# Minibinder variants against an Acinetobacter MarR regulator

The target is a MarR family transcriptional regulator from Acinetobacter.

Target sequence: MQKINIDRHATAQINMLANKLMLKSSTAYTQKFGIGMTEWRIISVLSSASDCSVQKISDILGLDKAAVSRTVKKLEEKKYIEVNGHSEDKRTYVINLTSTGQELYDVASDFALEREKQLLEELEESEKDQLFNLLKKLRNKVDQM

Starting binder: QETPAERAARRARRIVRLIAHLIEVLAERNGEPDPELEAELRAAIKAFEETGSSSELERLFQVAQRRLSQ

Backbone model:
Amino acid sequence: MQKINIDRHATAQINMLANKLMLKSSTAYTQKFGIGMTEWRIISVLSSASDCSVQKISDILGLDKAAVSRTVKKLEEKKYIEVNGHSEDKRTYVINLTSTGQELYDVASDFALEREKQLLEELEESEKDQLFNLLKKLRNKVDQM
Amino acid sequence: QETPAERAARRARRIVRLIAHLIEVLAERNGEPDPELEAELRAAIKAFEETGSSSELERLFQVAQRRLSQ
Repeated sequence: MQKINIDRHATAQINMLANKLMLKSSTAYTQKFGIGMTEWRIISVLSSASDCSVQKISDILGLDKAAVSRTVKKLEEKKYIEVNGHSEDKRTYVINLTSTGQELYDVASDFALEREKQLLEELEESEKDQLFNLLKKLRNKVDQM
Repeated sequence: QETPAERAARRARRIVRLIAHLIEVLAERNGEPDPELEAELRAAIKAFEETGSSSELERLFQVAQRRLSQ
């Protein structure tokens, strides 16, 4: 058999799902808040993670550093984030939400949580637990490849 | 427990603060205030007060964001 069966190919299914989610979310966040999806994803990371550099954001989101850097610049121009030297290593730059960036996160997070609820509403709690465990295993495997 | 109306008002106030922030950033970048945007914000606040809908605030927020990205 020389052809990939798409329905049984995990890589294809994950990529198709991610692309569909990206398209739906990009439209929703642009229409609702006037921000791009990458802008929202970076704001979301900064709301929950500490000591974030461009590299750390890139690693968490699975985006290349150039794309993250360009979007960080846009967010900084809007003053949603600030870039400072690391308190213990001044050569390392740390990205943090400003108070206004936190306000944007607060406004958008209710919408994001409702969309998450809708995405998962067909799943039982055990299926949700399995989903997150399996995704974690696959992310860890990709990191080792 | 916060009522739906109270939640809507709190959210609207946050959006107002965000728009005011963006107007200030734009004025700083352009070197002068933008009285038309300030008037649009006042009108959008009035629309929320009259209708309970934040749709005009959300639209103005989107406009201000896009202008800053230009």

All structures and effects on binding here are computed rather than measured, reflecting how a structure prediction model judges each interface.

## Round 1: F61W

F61W enlarges an aromatic side chain on binder helix 3, and predicted affinity falls. Tryptophan keeps phenylalanine's contacts with target F33 and L104 and also reaches V107, but binder L18 loses its own contact with that valine. The larger ring may crowd its neighbour. The starting design remains the running best.

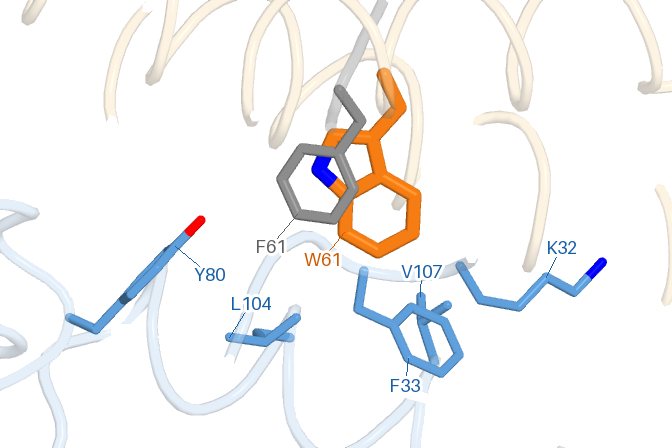
F61W, with the old side chain in gray, the new one in orange, and target residues including F33, L104 and V107 in blue. The close-ups each come from a single predicted structure, whose polar contacts are dashed; a bond that most other predictions lack is treated as absent in the text.

## Round 2: Q65K

With Q65K on helix 3, predicted affinity falls sharply. The glutamine lies against target G34 and Y80, hydrogen bonding to Y80 and the F33 backbone. The lysine variant cannot be placed reliably on the target. One possible cause is repulsion from nearby target K78. The mutation is dropped.

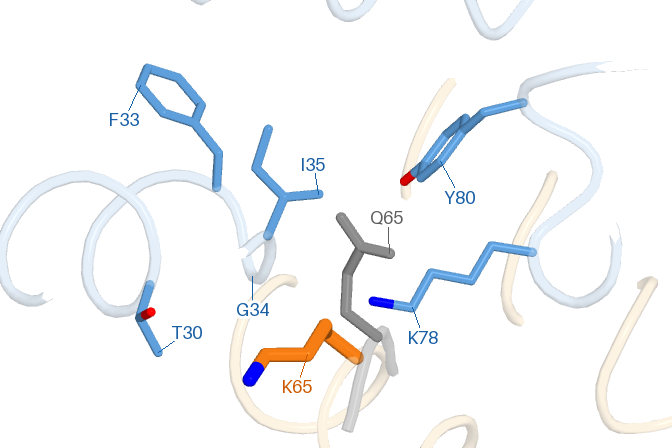
Q65K beside target F33, G34, K78 and Y80.

## Round 3: F61A

F61A cuts the helix 3 ring back to a methyl group, and predicted affinity falls steeply. No dependable binding arrangement emerges. Alanine is presumably too short to cover the nonpolar surface of target F33 and L104, and the binder keeps F61.

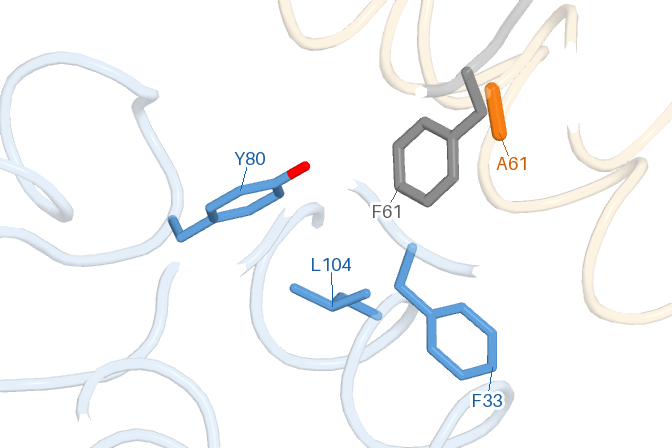
F61A with target F33, Y80 and L104.

## Round 4: Q65A

Q65A shortens a helix 3 side chain, and predicted affinity rises. Alanine gives up glutamine's hydrogen bonds and simply rests against target F33. Elsewhere, binder R11 gains a salt bridge to target D110, binder S69 moves its hydrogen bond from target K78 to the G34 backbone, and binder E58 loses its salt bridge to target K32.

The small residue may let the helices settle differently, offsetting the lost bonds. The Q65A variant becomes the running best.

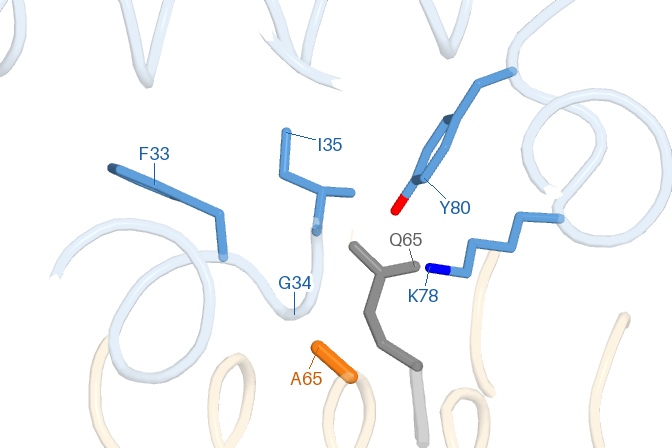
Q65A among target F33, G34, K78 and Y80.

## Round 5: R11Y, V25I and A65V

Combining R11Y and V25I on helix 1 with A65V on helix 3 brings a large fall in predicted affinity. Binder Y11 leans on target V107 but lacks arginine's backbone hydrogen bond there and its salt bridge to D110. Binder position 25 only grazes the target with either residue.

Binder V65 touches target G34 as well as F33, while binder L68 and S69 lose their respective contacts with target K78 and G34. Branched valine may displace this end of the helix, though no mutation is isolated. None is kept.

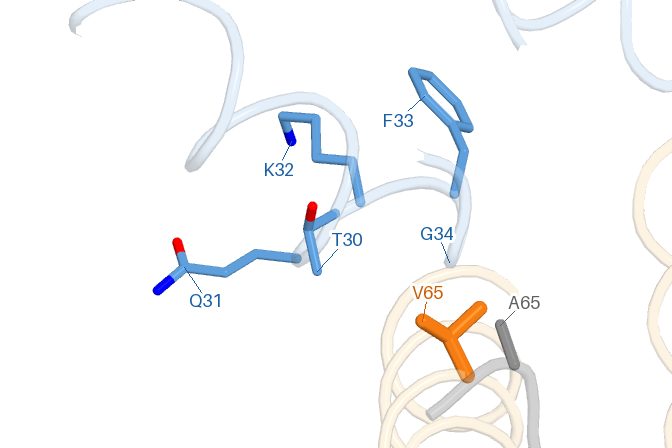
A65V next to target K32, F33 and G34.

## Round 6: F61L

Predicted affinity falls with F61L on helix 3. Leucine touches target F33 just as phenylalanine does in the running best, so the contacts alone do not explain the loss. A flat ring may fit that aromatic neighbour more closely than a branched aliphatic chain. Binder F61 stays.

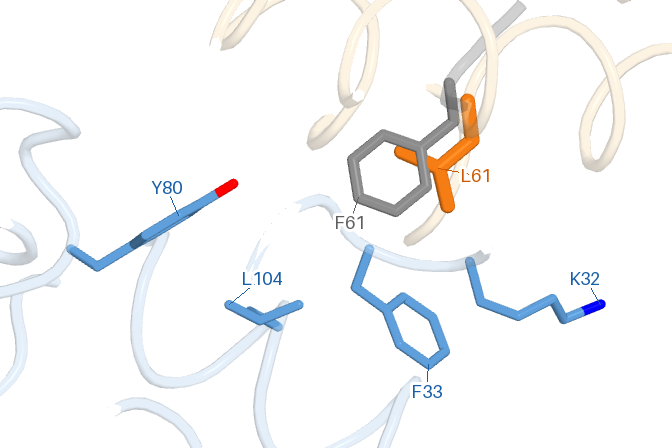
F61L near target F33, Y80 and L104.

## Round 7: R11G

R11G removes a helix 1 side chain, and predicted affinity falls. The salt bridge to target D110 and the hydrogen bond to the V107 backbone disappear, with no lasting contact in their place. Binder R14 also loses its salt bridge to target E103, and binder I15 parts from target V107. Glycine's flexibility may loosen the helix, spreading the cost. The running best is unchanged.

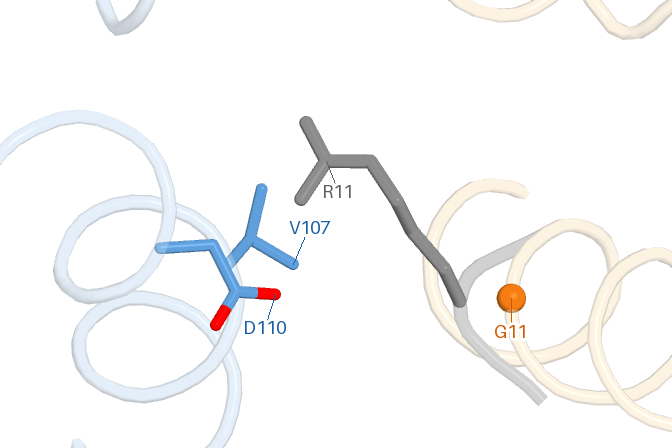
R11G with target V107 and D110.

## Round 8: L68R

After L68R, near the end of helix 3, predicted affinity falls a long way. Leucine lies against target K78, whose long hydrocarbon stem can accept nonpolar packing. The arginine variant has no trustworthy placement, perhaps because it brings positive charge toward that lysine. It is set aside.

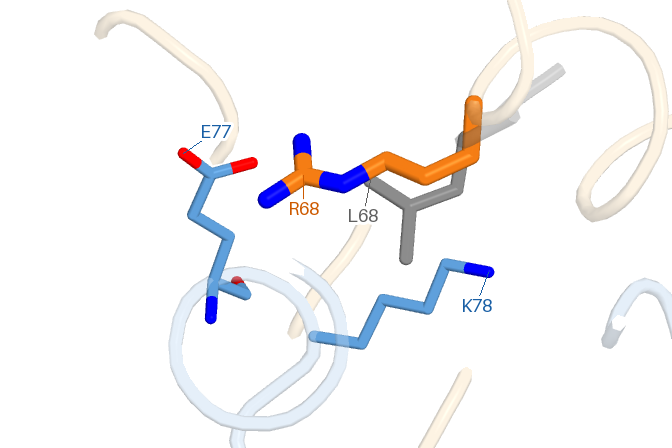
L68R, laid onto the earlier design's pose, beside target E77 and K78.

## Round 9: R66V

R66V on helix 3 leaves predicted affinity about level. Arginine only brushes target Q31, and valine makes similarly faint contact with T30, Q31 and G34. This position appears too peripheral for the swap to matter. The running best still carries Q65A alone.

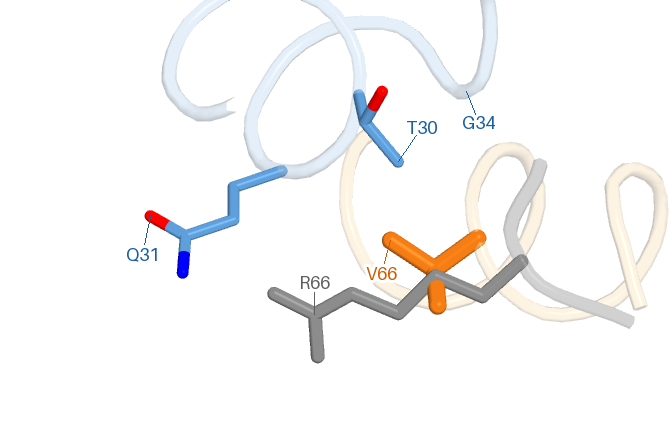
R66V near target T30, Q31 and G34.

## Round 10: R11M, F61Y and Q62M

With R11M on helix 1 and F61Y and Q62M on helix 3, predicted affinity falls sharply. Binder M11 touches target V107 and D110 without arginine's polar bonds. Binder Y61 adds a hydrogen bond to the target F33 backbone, and binder M62 spreads across target Q31 through G34, where glutamine meets only K32.

Binder R7, H21 and E58 also gain polar links to target D110, T100 and K32, respectively. These added contacts do not account for the fall, and the mutations' effects cannot be separated. All are discarded.

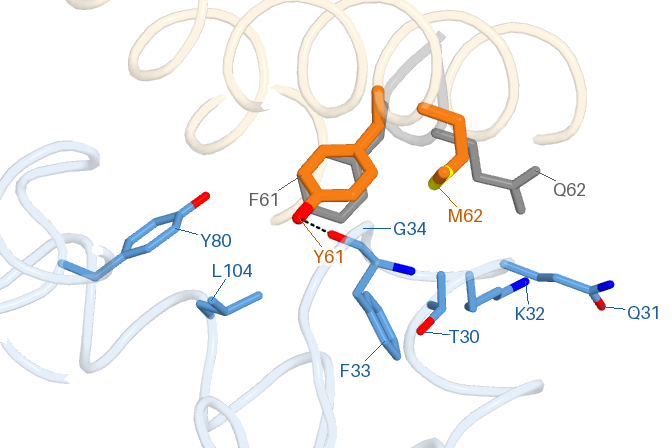
Q62M and F61Y with target Q31, K32, F33, G34 and L104.

## Round 11: F61D

F61D puts an acid on helix 3, and predicted affinity falls far below the running best. The model finds no convincing way to seat this binder. Replacing the ring against target F33 with a short, charged group probably sacrifices nonpolar packing and adds the cost of stripping water from a carboxylate. The mutation is not kept.

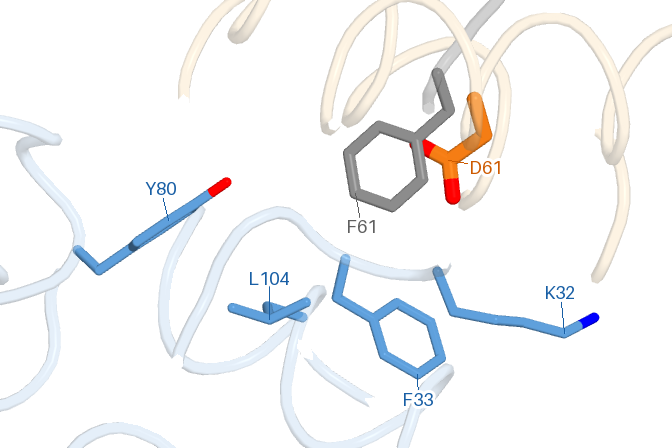
F61D beside target F33, Y80 and L104.

## Round 12: R11Y, A65Q and L68V

With R11Y on helix 1 and A65Q and L68V on helix 3, predicted affinity rises. Binder Y11 exchanges arginine's polar bonds for packing against target F33 and V107. The restored binder Q65 lies along target G34 and Y80 and hydrogen bonds to K78, Y80 and the F33 backbone. Binder V68 preserves leucine's contact with target K78.

Binder I15, L22 and E58 gain packing against target F33, K78 and K32, respectively. Binder R14 stops packing against target E103 and D106, and binder L18 leaves target V107. Fuller enclosure of target F33 may help, but no single mutation can take the credit. This variant becomes the running best.

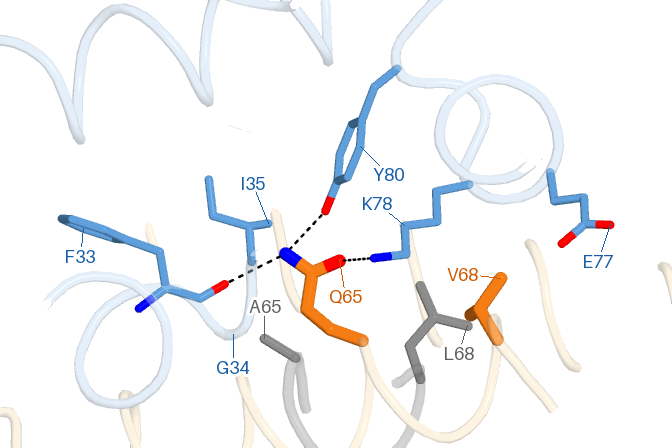
A65Q and L68V with target F33, G34, K78 and Y80.

## Round 13: E58A, F61L and Q65E

E58A, F61L and Q65E, all on helix 3, produce a steep fall in predicted affinity. Binder A58 loses the salt bridge to target K32, and binder L61 retains target F33 but not L104. Binder E65 forms a salt bridge with target K78 but loses the hydrogen bond to the F33 backbone, consistent with glutamate lacking an amide donor.

Binder L22 and Q62 also separate from target K78 and G34, respectively. F61L is unfavorable alone in round 6, but its share here is unknown. The running best stands.

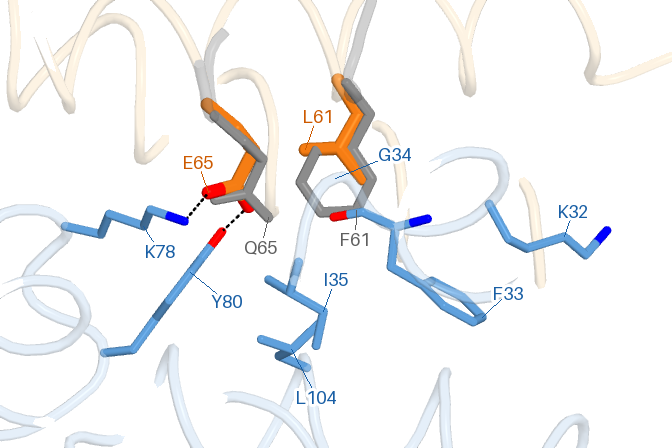
Q65E and F61L among target F33, K78, Y80 and L104.

## Round 14: E32R, E40A and F61Y

The binder takes E32R in a loop, E40A on helix 2 and F61Y on helix 3, and predicted affinity falls heavily. Neither of the first two positions holds a contact with the target, before or after. Binder Y61 stays against target F33 and hydrogen bonds to Y80, but leaves L104.

Despite some gains along helix 1, binder Y11 and I15 lose target F33, and binder L22 loses target K78. As in round 10, a hydroxyl at position 61 may suit the nonpolar patch poorly, though the accompanying mutations could contribute. Nothing carries forward.

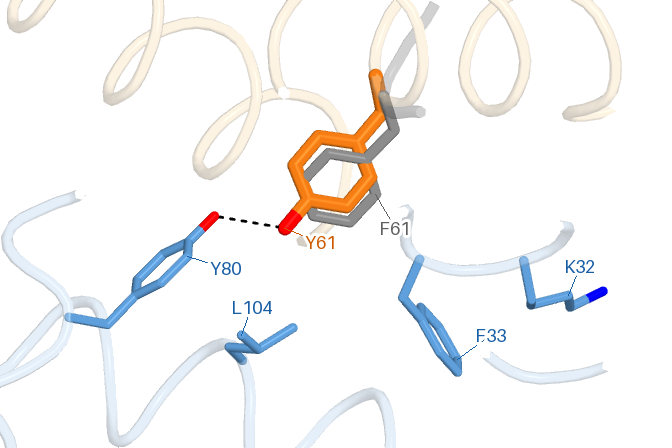
F61Y near target F33, Y80 and L104.

## Round 15: E28I, E58F and Q65N

When E28I on helix 1 joins E58F and Q65N on helix 3, predicted affinity falls sharply. Binder I28 loses a marginal contact with target K79. Binder F58 rests on target K32 and F33 but cannot form glutamate's salt bridge. The shorter binder N65 keeps hydrogen bonds to target Y80 and the F33 backbone while losing the one to K78.

Helix 1 gains contacts at target D106 and V107, but binder Y11 and I15 again leave target F33, and binder L22 leaves target K78. That shift may be costly, whichever mutation causes it. The set is dropped.

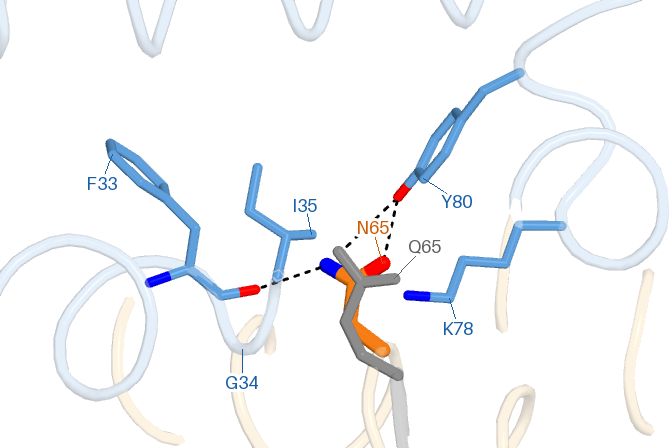
Q65N with target F33, G34, I35, K78 and Y80.

## Round 16: Y11F, L22I and F61A

Y11F and L22I on helix 1, together with F61A on helix 3, give a large fall in predicted affinity. The original residues collectively cover target F33, K78, L104 and V107, but the variant's placement is too uncertain to assign contacts. F61A behaves this way alone in round 3, making it the likeliest cause. The running best is retained.

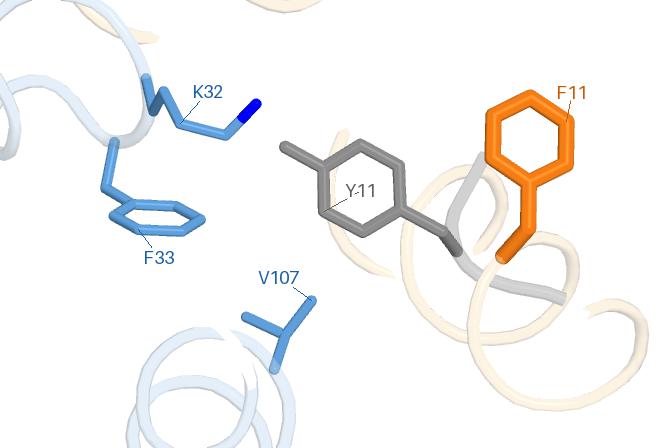
Y11F, laid onto the earlier design's pose, beside target K32, F33 and V107.

## The overall best design

The round 12 variant is best overall, with predicted affinity far above that of the start. Because position 65 returns to glutamine, its net mutations are R11Y and L68V.

Final binder: QETPAERAARYARRIVRLIAHLIEVLAERNGEPDPELEAELRAAIKAFEETGSSSELERLFQVAQRRVSQ

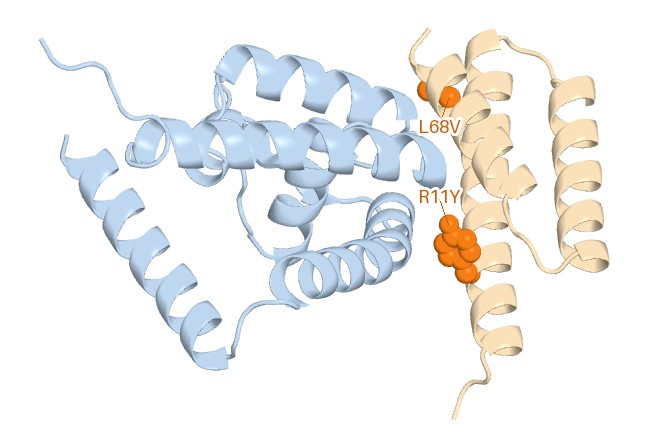
The whole final complex, with the target in pale blue, the binder in pale orange, and the side chains changed by R11Y and L68V as orange spheres.

## What this target wants from a binder

The predictions favor a nonpolar face on helices 1 and 3, with binder Y11, I15, L18 and F61 covering target F33, L104 and V107. Phenylalanine is preferred at position 61: leucine and tryptophan lower predicted affinity, alanine and aspartate lower it greatly, and tyrosine appears only in poorly ranked combinations. At position 11, arginine outperforms glycine, while tyrosine features in both the best design and a much poorer one.

Around target K78, the predictions favor aliphatic side chains, as in binder L22 and V68. Position 65 accepts a small alanine or a hydrogen-bonding glutamine, so the amide's bonds appear dispensable. At the rim, the best model pairs binder R14, R17 and E58 with the opposite charges of target D106, E103 and K32, and binder H21 bonds to the target K78 backbone, though none of these is tested alone.

The predictions argue against lysine at binder position 65 and arginine at 68, both near target K78, and against counting on added contacts to make up for a changed ring at position 61.